Interviewer: The starting design is a nanobody against a TIR domain-containing protein, possibly just one domain of it. Numbering is sequential along each chain, with no antibody scheme.

The target: MKQVFVSFHYTAKDKSVNGFGNYVGEFNPDDYLNDLRNFILDLEEKITKVFEDQTKIPCAIKVMFWR

The starting binder: EVQLVESGGGVVQPGGSLRLSCAASGFTISRYYMYWYRQAAGIERELIASISPIGSTYYVDSVKGRFTISRDNSENTMYLQMNSLRAEDTGLYYCARFNASSGGVVYLNDNDFIYWGQGTLVTVSS

This is the structural model for those sequences.
Amino acid sequence: MKQVFVSFHYTAKDKSVNGFGNYVGEFNPDDYLNDLRNFILDLEEKITKVFEDQTKIPCAIKVMFWR
Amino acid sequence: EVQLVESGGGVVQPGGSLRLSCAASGFTISRYYMYWYRQAAGIERELIASISPIGSTYYVDSVKGRFTISRDNSENTMYLQMNSLRAEDTGLYYCARFNASSGGVVYLNDNDFIYWGQGTLVTVSS
């Protein structure tokens, strides 16, 4: 597991708010070496869960940048 | 300065009703997600209802059909109408605001997404 920094955009599902965020999480580096598209989808899924759990705002998350 | 001031709490018998108010200052209430939370003794605060900037509402199952969140934008005030109150509804009720409006930046590794009011006590007892 490696730390990954992610910048993302959030949009509330009712489209009433949107904005940007930053997140640092742990991810398996083998996942992105094998399939970058699925790695990005997994980042989005993970960040969506964390965001919704903390804010209680149902949202769509798009990864803007990672490293 | 952002302030949230709750009022309307009190003592009521089971089956009774109360209306809570949350007067907001320092921001426009309709530009933010707004929340009601409650906290019983010895328990973490729990979300009970929310209202979005466009008026979409959410309720947890334990209060659906009994509680109604609303707001009056001309008075910059949010309300919680509580009907059919039960003993388990006893607790300290907080209004809260999502920490950012549209276009704002959040930091998910920090746990500071919610601006809190002071709380108003609701006691449901026979």
């Amino acid at each position: 597991m490696k730390q990954v920094f992610v910048s993302f955009h959030y949009t509330a599902k009712d489209k009433s708010v949107n904005g940007f965020g930053n997140y640092v999480g742990e991810f398996n580096p083998d996942d992105y070496l094998n399939d970058l598209r699925n790695f990005i989808l997994d980042l989005e899924e993970k960040i969506t869960k964390v965001f919704e759990d903390q804010t209680k705002i149902p949202c769509a998350i798009k990864v803007m940048f990672w490293r | 300065e952002v302030q949230l001031v709750e009022s309307g709490g009190g003592v009521v018998q089971p089956g009774g009703s109360l209306r809570l108010s949350c007067a907001a200052s320092g921001f426009t209430i309709s530009r933010y997600y707004m929340y009601w939370y409650r906290q019983a003794a010895g328990i973490e605060r729990e979300l009970i209802a929310s209202i979005s900037p466009i008026g979409s509402t959410y309720y947890v199952d334990s209060v659906k059909g009994r509680f109604t969140i609303s707001r009056d934008n001309s008075e910059n005030t949010m309300y919680l109408q509580m009907n059919s109150l039960r003993a388990e509804d006893t607790g300290l009720y907080y209004c809260a605001r999502f920490n950012a409006s549209s276009g704002g930046v959040v930091y998910l590794n920090d746990n500071d997404f919610i601006y809190w009011g002071q709380g108003t006590l609701v006691t449901v007892s026979s």

How does it sit?

Designer: The binder's CDR3 runs along a target strand, pairing backbone to backbone with Asn18, Phe20 and Asn22. Binder Val106 and Leu108 rest against hydrophobic residues of the target's strands and helix, while CDR1 and CDR2 gather around the target loop carrying Asp14. All structures and outcomes here are computed, so experiments might show something different.

Interviewer: Each trial is compared with the template, the best design so far. Would Tyr107→Arg, in CDR3, likely compromise the binder's hold?

Designer: Unlikely; the hold would probably tighten, and this becomes the template. Tyrosine lies against target Asn22, which arginine only grazes. Elsewhere, binder Asn109 gains packing with target Tyr23, while binder Tyr33 loses target Ala12 and binder Gly104 loses its hydrogen bond to target Tyr10. These contacts don't readily explain the gain.

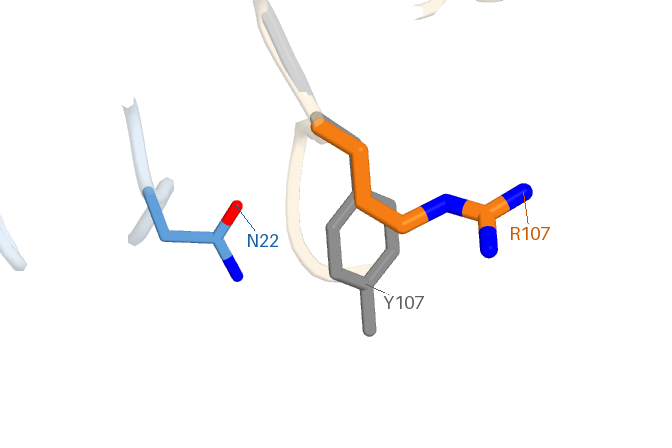
Tyr107→Arg, with the old side chain in gray, the new one in orange and target Asn22 in blue. Throughout, dashed lines are the polar contacts of just the one model drawn; the text counts only contacts that most of the models share.

Interviewer: Is predicted binding enhanced by Ile54→Gly, in CDR2?

Designer: No, diminished. Isoleucine rests against target Asp14 and Ser16, whereas glycine keeps no lasting contact. Even this polar loop seems to benefit from a nonpolar side chain covering it.

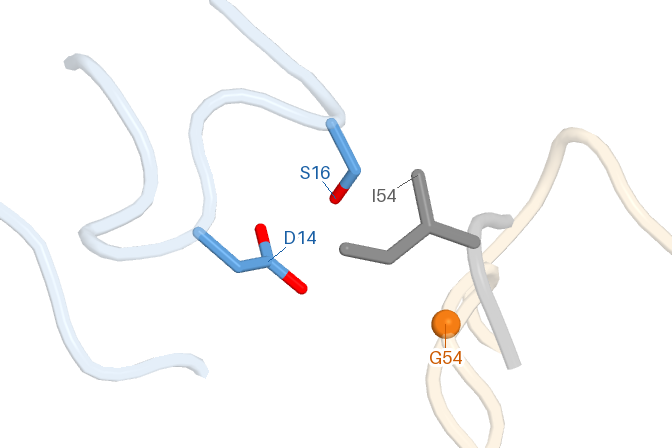
Ile54→Gly beside target Asp14 and Ser16.

Interviewer: Does Phe98→Met, in CDR3, weaken or strengthen the modelled association?

Designer: It weakens it. Both side chains reach target Thr55 and Ile57, but only phenylalanine also meets target Tyr10. The flexible methionine is hydrophobic too, yet probably cannot replace that contact between rings.

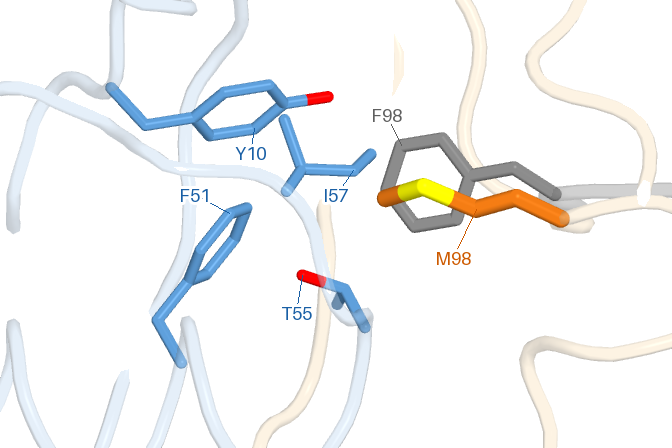
Phe98→Met among target Tyr10, Phe51, Thr55 and Ile57.

Interviewer: Might the CDR3 variant Val105→Ser be expected to bind more poorly?

Designer: Yes, poorer binding is expected. Valine covers target Gly21, while serine only brushes it and neighboring Phe20. A glycine leaves the strand's face open, which may suit the bulkier valine. The contacts with target Ala12 and Tyr10 lost in the first trial return, apparently without compensating.

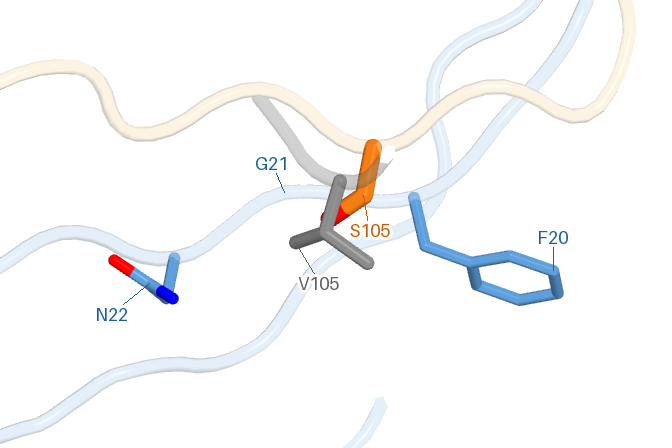
Val105→Ser along target Phe20, Gly21 and Asn22.

Interviewer: Would Phe113→Ile, late in CDR3, likely loosen the hold?

Designer: Unlikely; it probably stays about the same, and the template keeps phenylalanine. Either residue leans on Gln54 and Thr55 of the target helix, so the ring seems dispensable. Elsewhere the changes are mixed: binder Ser102 picks up target Val17 and Asn18, while binder Val106 and Asn109 lose some packing.

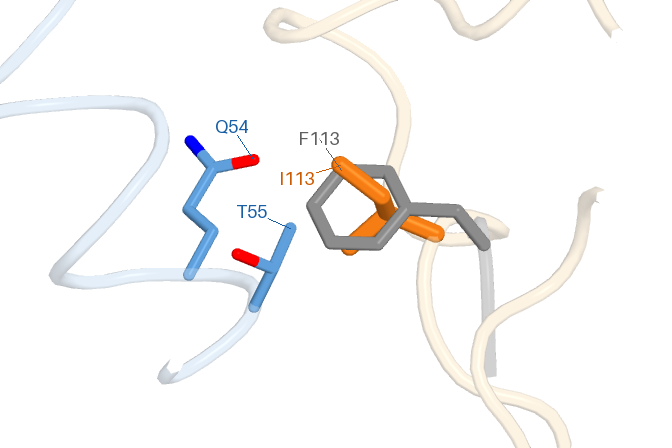
Phe113→Ile next to target Gln54 and Thr55.

Interviewer: Is computed binding enhanced by Ser52→Ile, in CDR2?

Designer: No, it is reduced. The serine hydroxyl hydrogen-bonds to target Asp14; isoleucine touches that residue but has nothing to donate to its carboxylate. Binder Tyr35, Ile54 and Val106 also lose packing, so the added bulk may unsettle the wider fit.

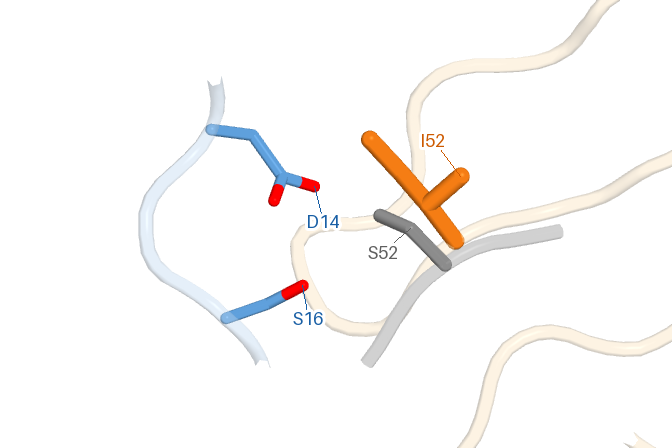
Ser52→Ile near target Asp14 and Ser16.

Interviewer: Is Leu108→Trp, in CDR3, predicted to weaken or strengthen the association?

Designer: The prediction is a severe weakening. Leucine nestles among target Phe8, Tyr23, Val50 and Phe51, its backbone paired with target Asn22. Tryptophan may be too large for that pocket, though the variant cannot be placed reliably, so its contacts are unknown.

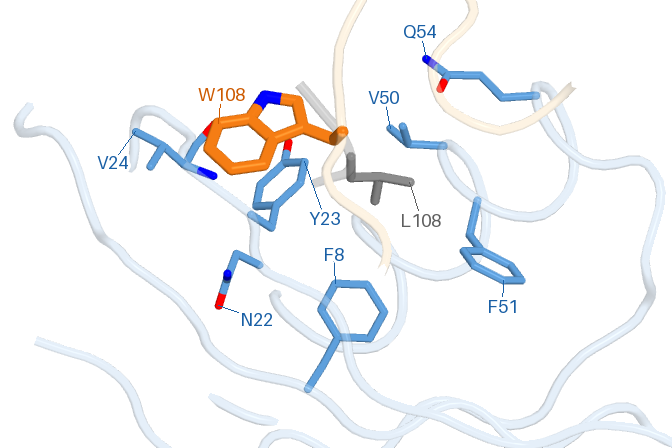
Leu108→Trp with target Phe8, Tyr23, Val50, Phe51 and their neighbors.

Interviewer: Might Val106→Thr, also in CDR3, be expected to bind less well?

Designer: Yes, it should bind less well. Threonine keeps the backbone pairing with target Phe20 and Asn22 but loses valine's packing against target Tyr10 and Phe51. The side chains have nearly the same shape, which suggests that this aromatic patch prefers a methyl to a hydroxyl.

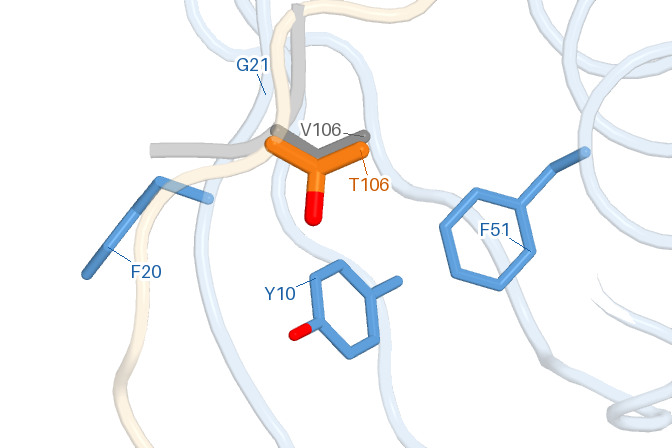
Val106→Thr beside target Tyr10, Phe20, Gly21 and Phe51.

Interviewer: Would Phe113→Asn likely compromise the hold?

Designer: Unlikely; it would probably tighten greatly, and Asn113 joins Arg107 in the template. Packing against target Gln54 and Thr55 gives way to a hydrogen bond with Gln54. Since isoleucine made little difference, the gain plausibly comes from giving the glutamine a polar partner. Binder Tyr33 also regains target Ala12, and binder Ser102 and Gly104 form hydrogen bonds to target Asn18 and Tyr10, respectively.

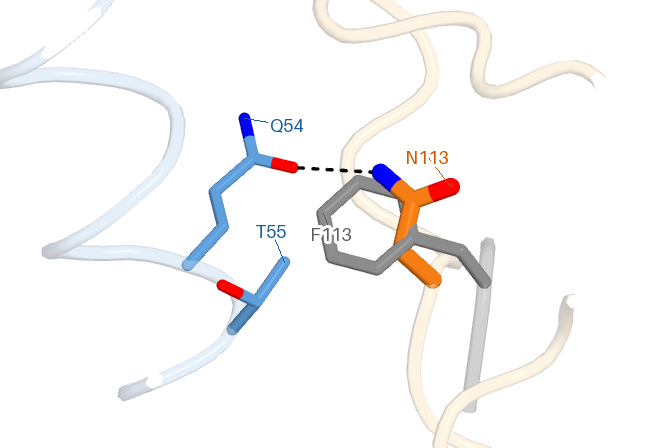
Phe113→Asn next to target Gln54 and Thr55.

Interviewer: Is predicted binding enhanced by Asn109→Val, in CDR3?

Designer: No, diminished. Asparagine lies against target Tyr23 and Val24 and hydrogen-bonds to the latter's backbone. Valine makes no persistent contact, even with these hydrophobic neighbors, so the hydrogen bond may be what holds this position against the strand.

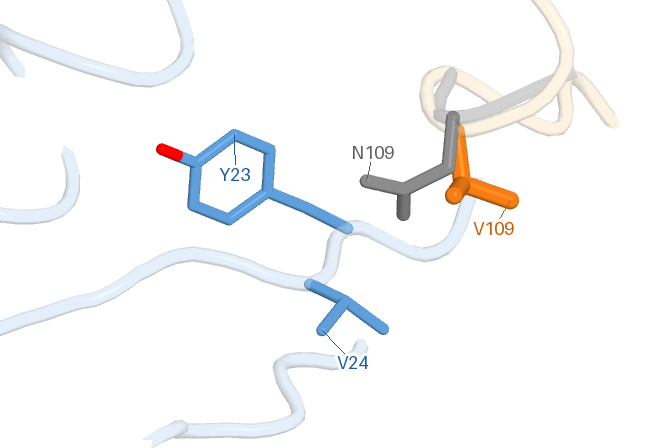
Asn109→Val near target Tyr23 and Val24.

Interviewer: Does Leu108→Ile weaken or strengthen the computed association?

Designer: It weakens it sharply. Isoleucine retains target Phe8, Tyr23 and Val50 and the pairing with Asn22, but loses target Phe51 and the bond that leucine's backbone makes to target Gln54 in this template. The side chains are isomers, so the pocket appears sensitive to where the branch falls.

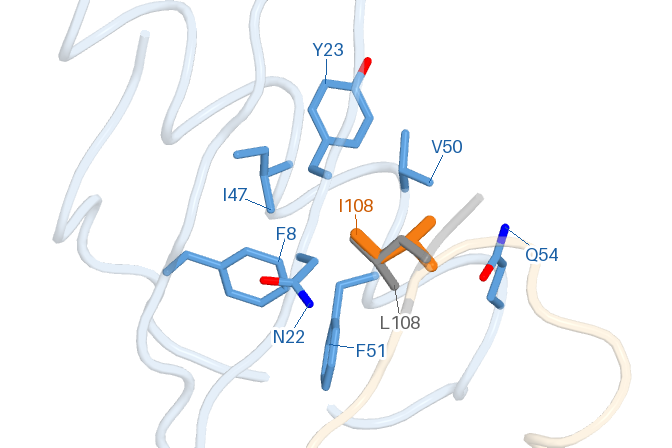
Leu108→Ile among target Phe8, Tyr23, Val50, Phe51 and Gln54.

Interviewer: Might the Leu108→Tyr variant be expected to bind more poorly?

Designer: Yes, far poorer binding is expected. No trustworthy arrangement emerges to compare with leucine's. A long, rigid ring tipped with a hydroxyl may suit neither the pocket's shape nor its nonpolar lining.

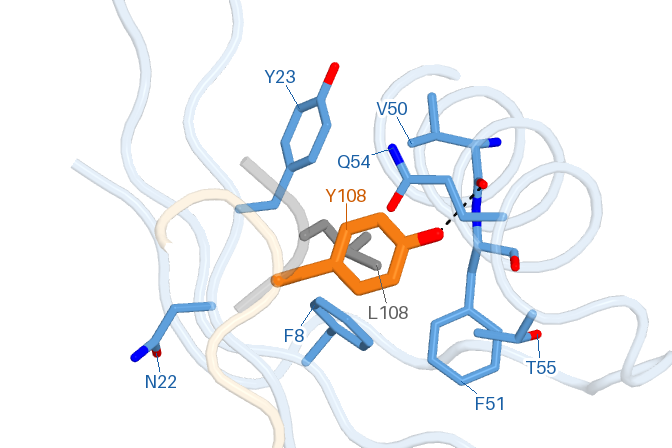
Leu108→Tyr with target Phe8, Tyr23, Val50, Phe51 and nearby residues.

Interviewer: Would Tyr33→Gly, in CDR1, likely compromise the hold?

Designer: Yes, it likely would. Tyrosine packs against target Ala12, Val17 and Ile57 and hydrogen-bonds to target Asp14 and Ser16, whereas glycine only skims Ser16 and Val17. Binder Tyr35 trades target Thr55 for Ser16 and Ile57, perhaps partly filling the gap, and the binder's framework Leu47 loses target Lys56.

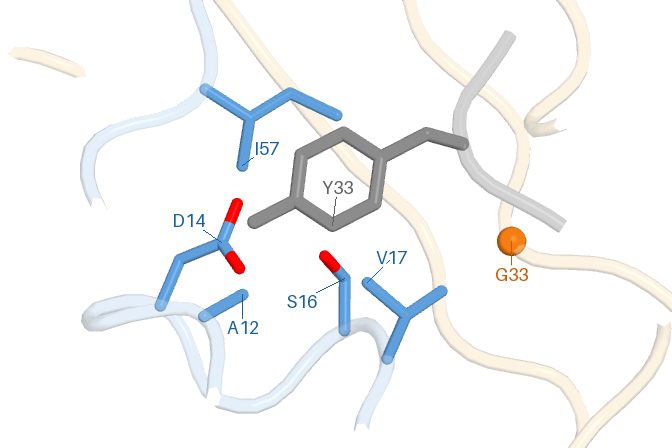
Tyr33→Gly amid target Ala12, Asp14, Ser16, Val17 and Ile57.

Interviewer: Is modelled binding enhanced by Ser101→Thr, in CDR3?

Designer: No, it is essentially unaltered, so serine stays. Serine makes only glancing contact with target Tyr10, Val17 and Asn18, and threonine with Tyr10 and Asn18, leaving the extra methyl little apparent role. Binder Pro53 gains target Val17 while binder Phe98 loses target Tyr10.

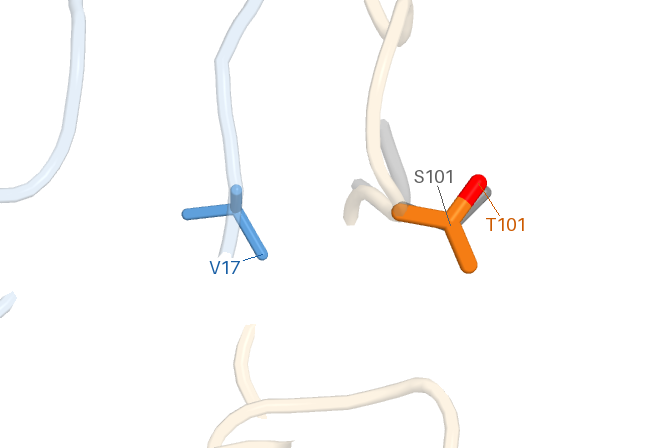
Ser101→Thr beside target Val17.

Interviewer: Does Tyr33→Arg weaken or strengthen the predicted association?

Designer: It weakens it greatly. Arginine keeps target Val17 and bonds to the backbone of target Ser16, but loses Ala12, Ile57 and, despite their opposite charges, Asp14. Binder Tyr35 moves from target Thr55 to Ile57, and binder Tyr37 takes up target Thr55 and Lys56 as binder Leu47 lets go. That rearrangement seems a poor replacement for tyrosine's fit.

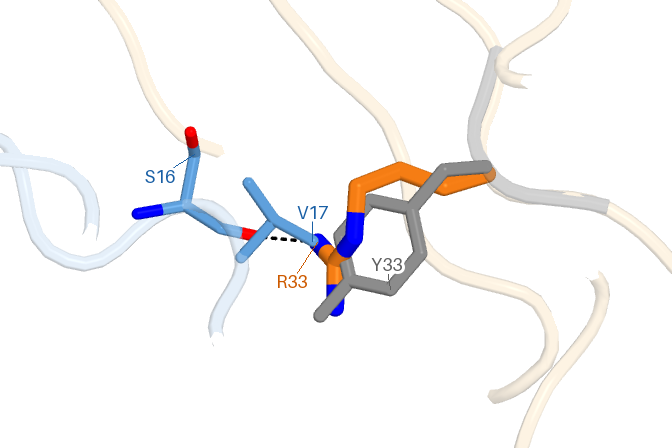
Tyr33→Arg near target Ser16 and Val17, with the old binder laid onto the new pose.

Interviewer: Might Asn111→Glu, in CDR3, be expected to bind more poorly?

Designer: No; binding should be similar, and the template keeps asparagine. Both residues rest against target Gln54, and the added charge finds no evident partner. Binder Pro53 picks up target Val17 without apparent benefit.

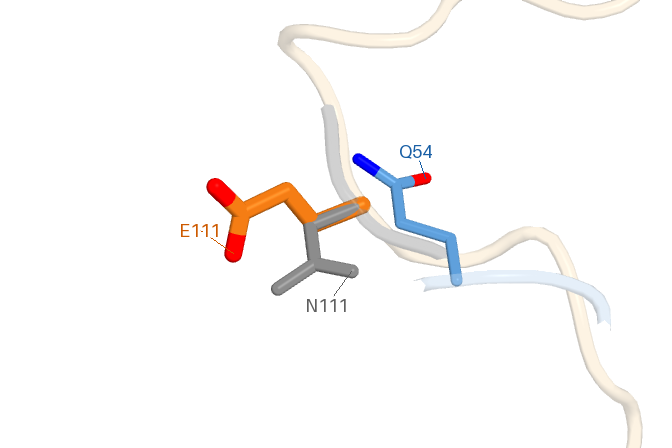
Asn111→Glu next to target Gln54.

Interviewer: Would Tyr33→His likely compromise the hold?

Designer: Yes, probably severely. The binder shifts on the target, and histidine, like arginine, holds only target Val17 and the Ser16 backbone, with the same reshuffling of binder Tyr35, Tyr37 and Leu47. Its shorter ring presumably cannot span tyrosine's contacts. Glycine's milder result suggests that an ill-fitting side chain here costs more than an empty space.

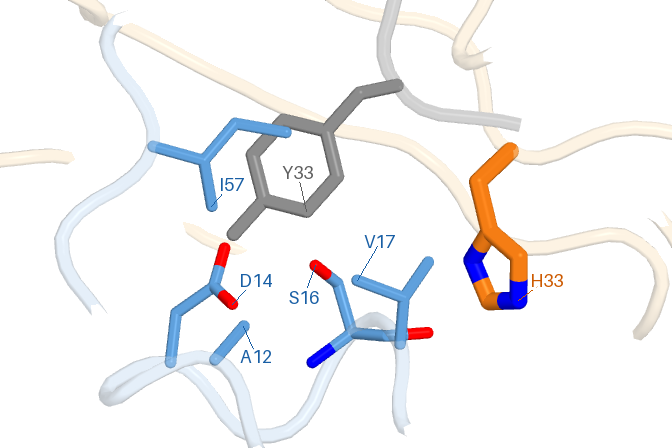
Tyr33→His amid target Ala12, Asp14, Ser16, Val17 and Ile57.

Interviewer: Is predicted binding enhanced by Leu108→His?

Designer: No, it is greatly diminished. Leucine's seat in the target pocket gives way to a placement too uncertain to read contacts from. A flat, polar ring is plausibly a poor match for that hydrophobic space.

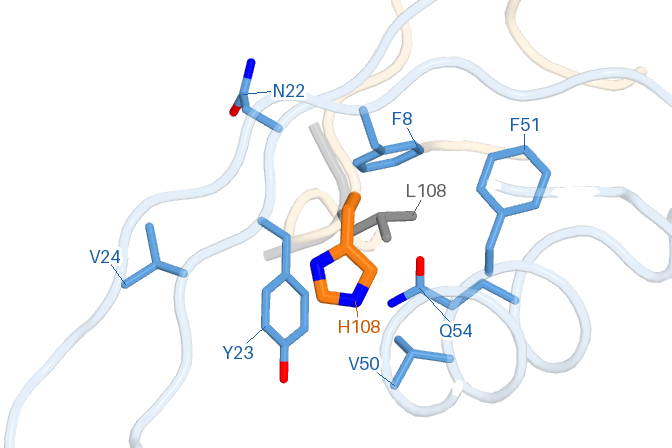
Leu108→His with target Phe8, Tyr23, Val50, Phe51 and surrounding residues.

Interviewer: Which design ranks highest overall?

Designer: The one carrying the substitutions Tyr107→Arg and Phe113→Asn. It is predicted to bind far better than the start, with a confidently modelled interface.

Its sequence: EVQLVESGGGVVQPGGSLRLSCAASGFTISRYYMYWYRQAAGIERELIASISPIGSTYYVDSVKGRFTISRDNSENTMYLQMNSLRAEDTGLYYCARFNASSGGVVRLNDNDNIYWGQGTLVTVSS

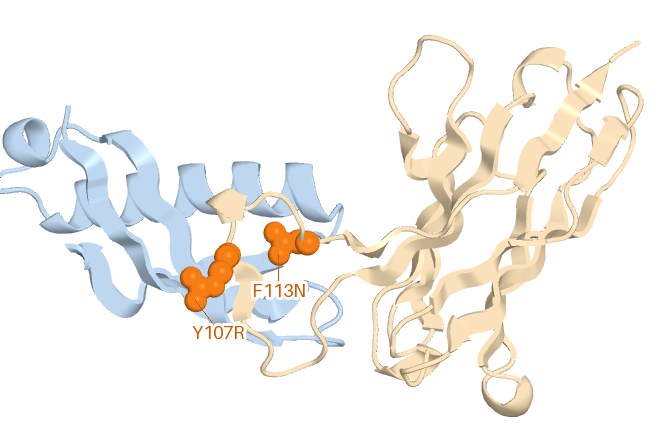
The whole final complex, with the target pale blue, the binder pale orange and the side chains from Tyr107→Arg and Phe113→Asn as orange spheres.

Interviewer: What does this target want from a binder?

Designer: The predictions favor a CDR3 paired with the target strand and carrying closely fitted hydrophobic side chains. On the binder, that means Leu108 for the pocket between strands and helix, Val106 and Phe98 against target Tyr10, and Val105 over target Gly21. Around the target's Asp14 loop, they favor binder Tyr33 for both packing and hydrogen bonding, Ser52 as a small donor and Ile54 as cover. Asparagine suits binder positions 109 and 113, where it can bond to the target's Val24 backbone and Gln54. Arginine is preferred to tyrosine at binder position 107 for unclear reasons, while 101 and 111 tolerate the substitutions tried.

Above all, the predictions argue against changing the shape or polarity of binder Leu108, even to isoleucine, and against replacing binder Tyr33, especially with arginine or histidine. They also disfavor hydroxyl-bearing replacements for the binder's Val105 and Val106, and nonpolar ones for its hydrogen-bonding Ser52 and Asn109.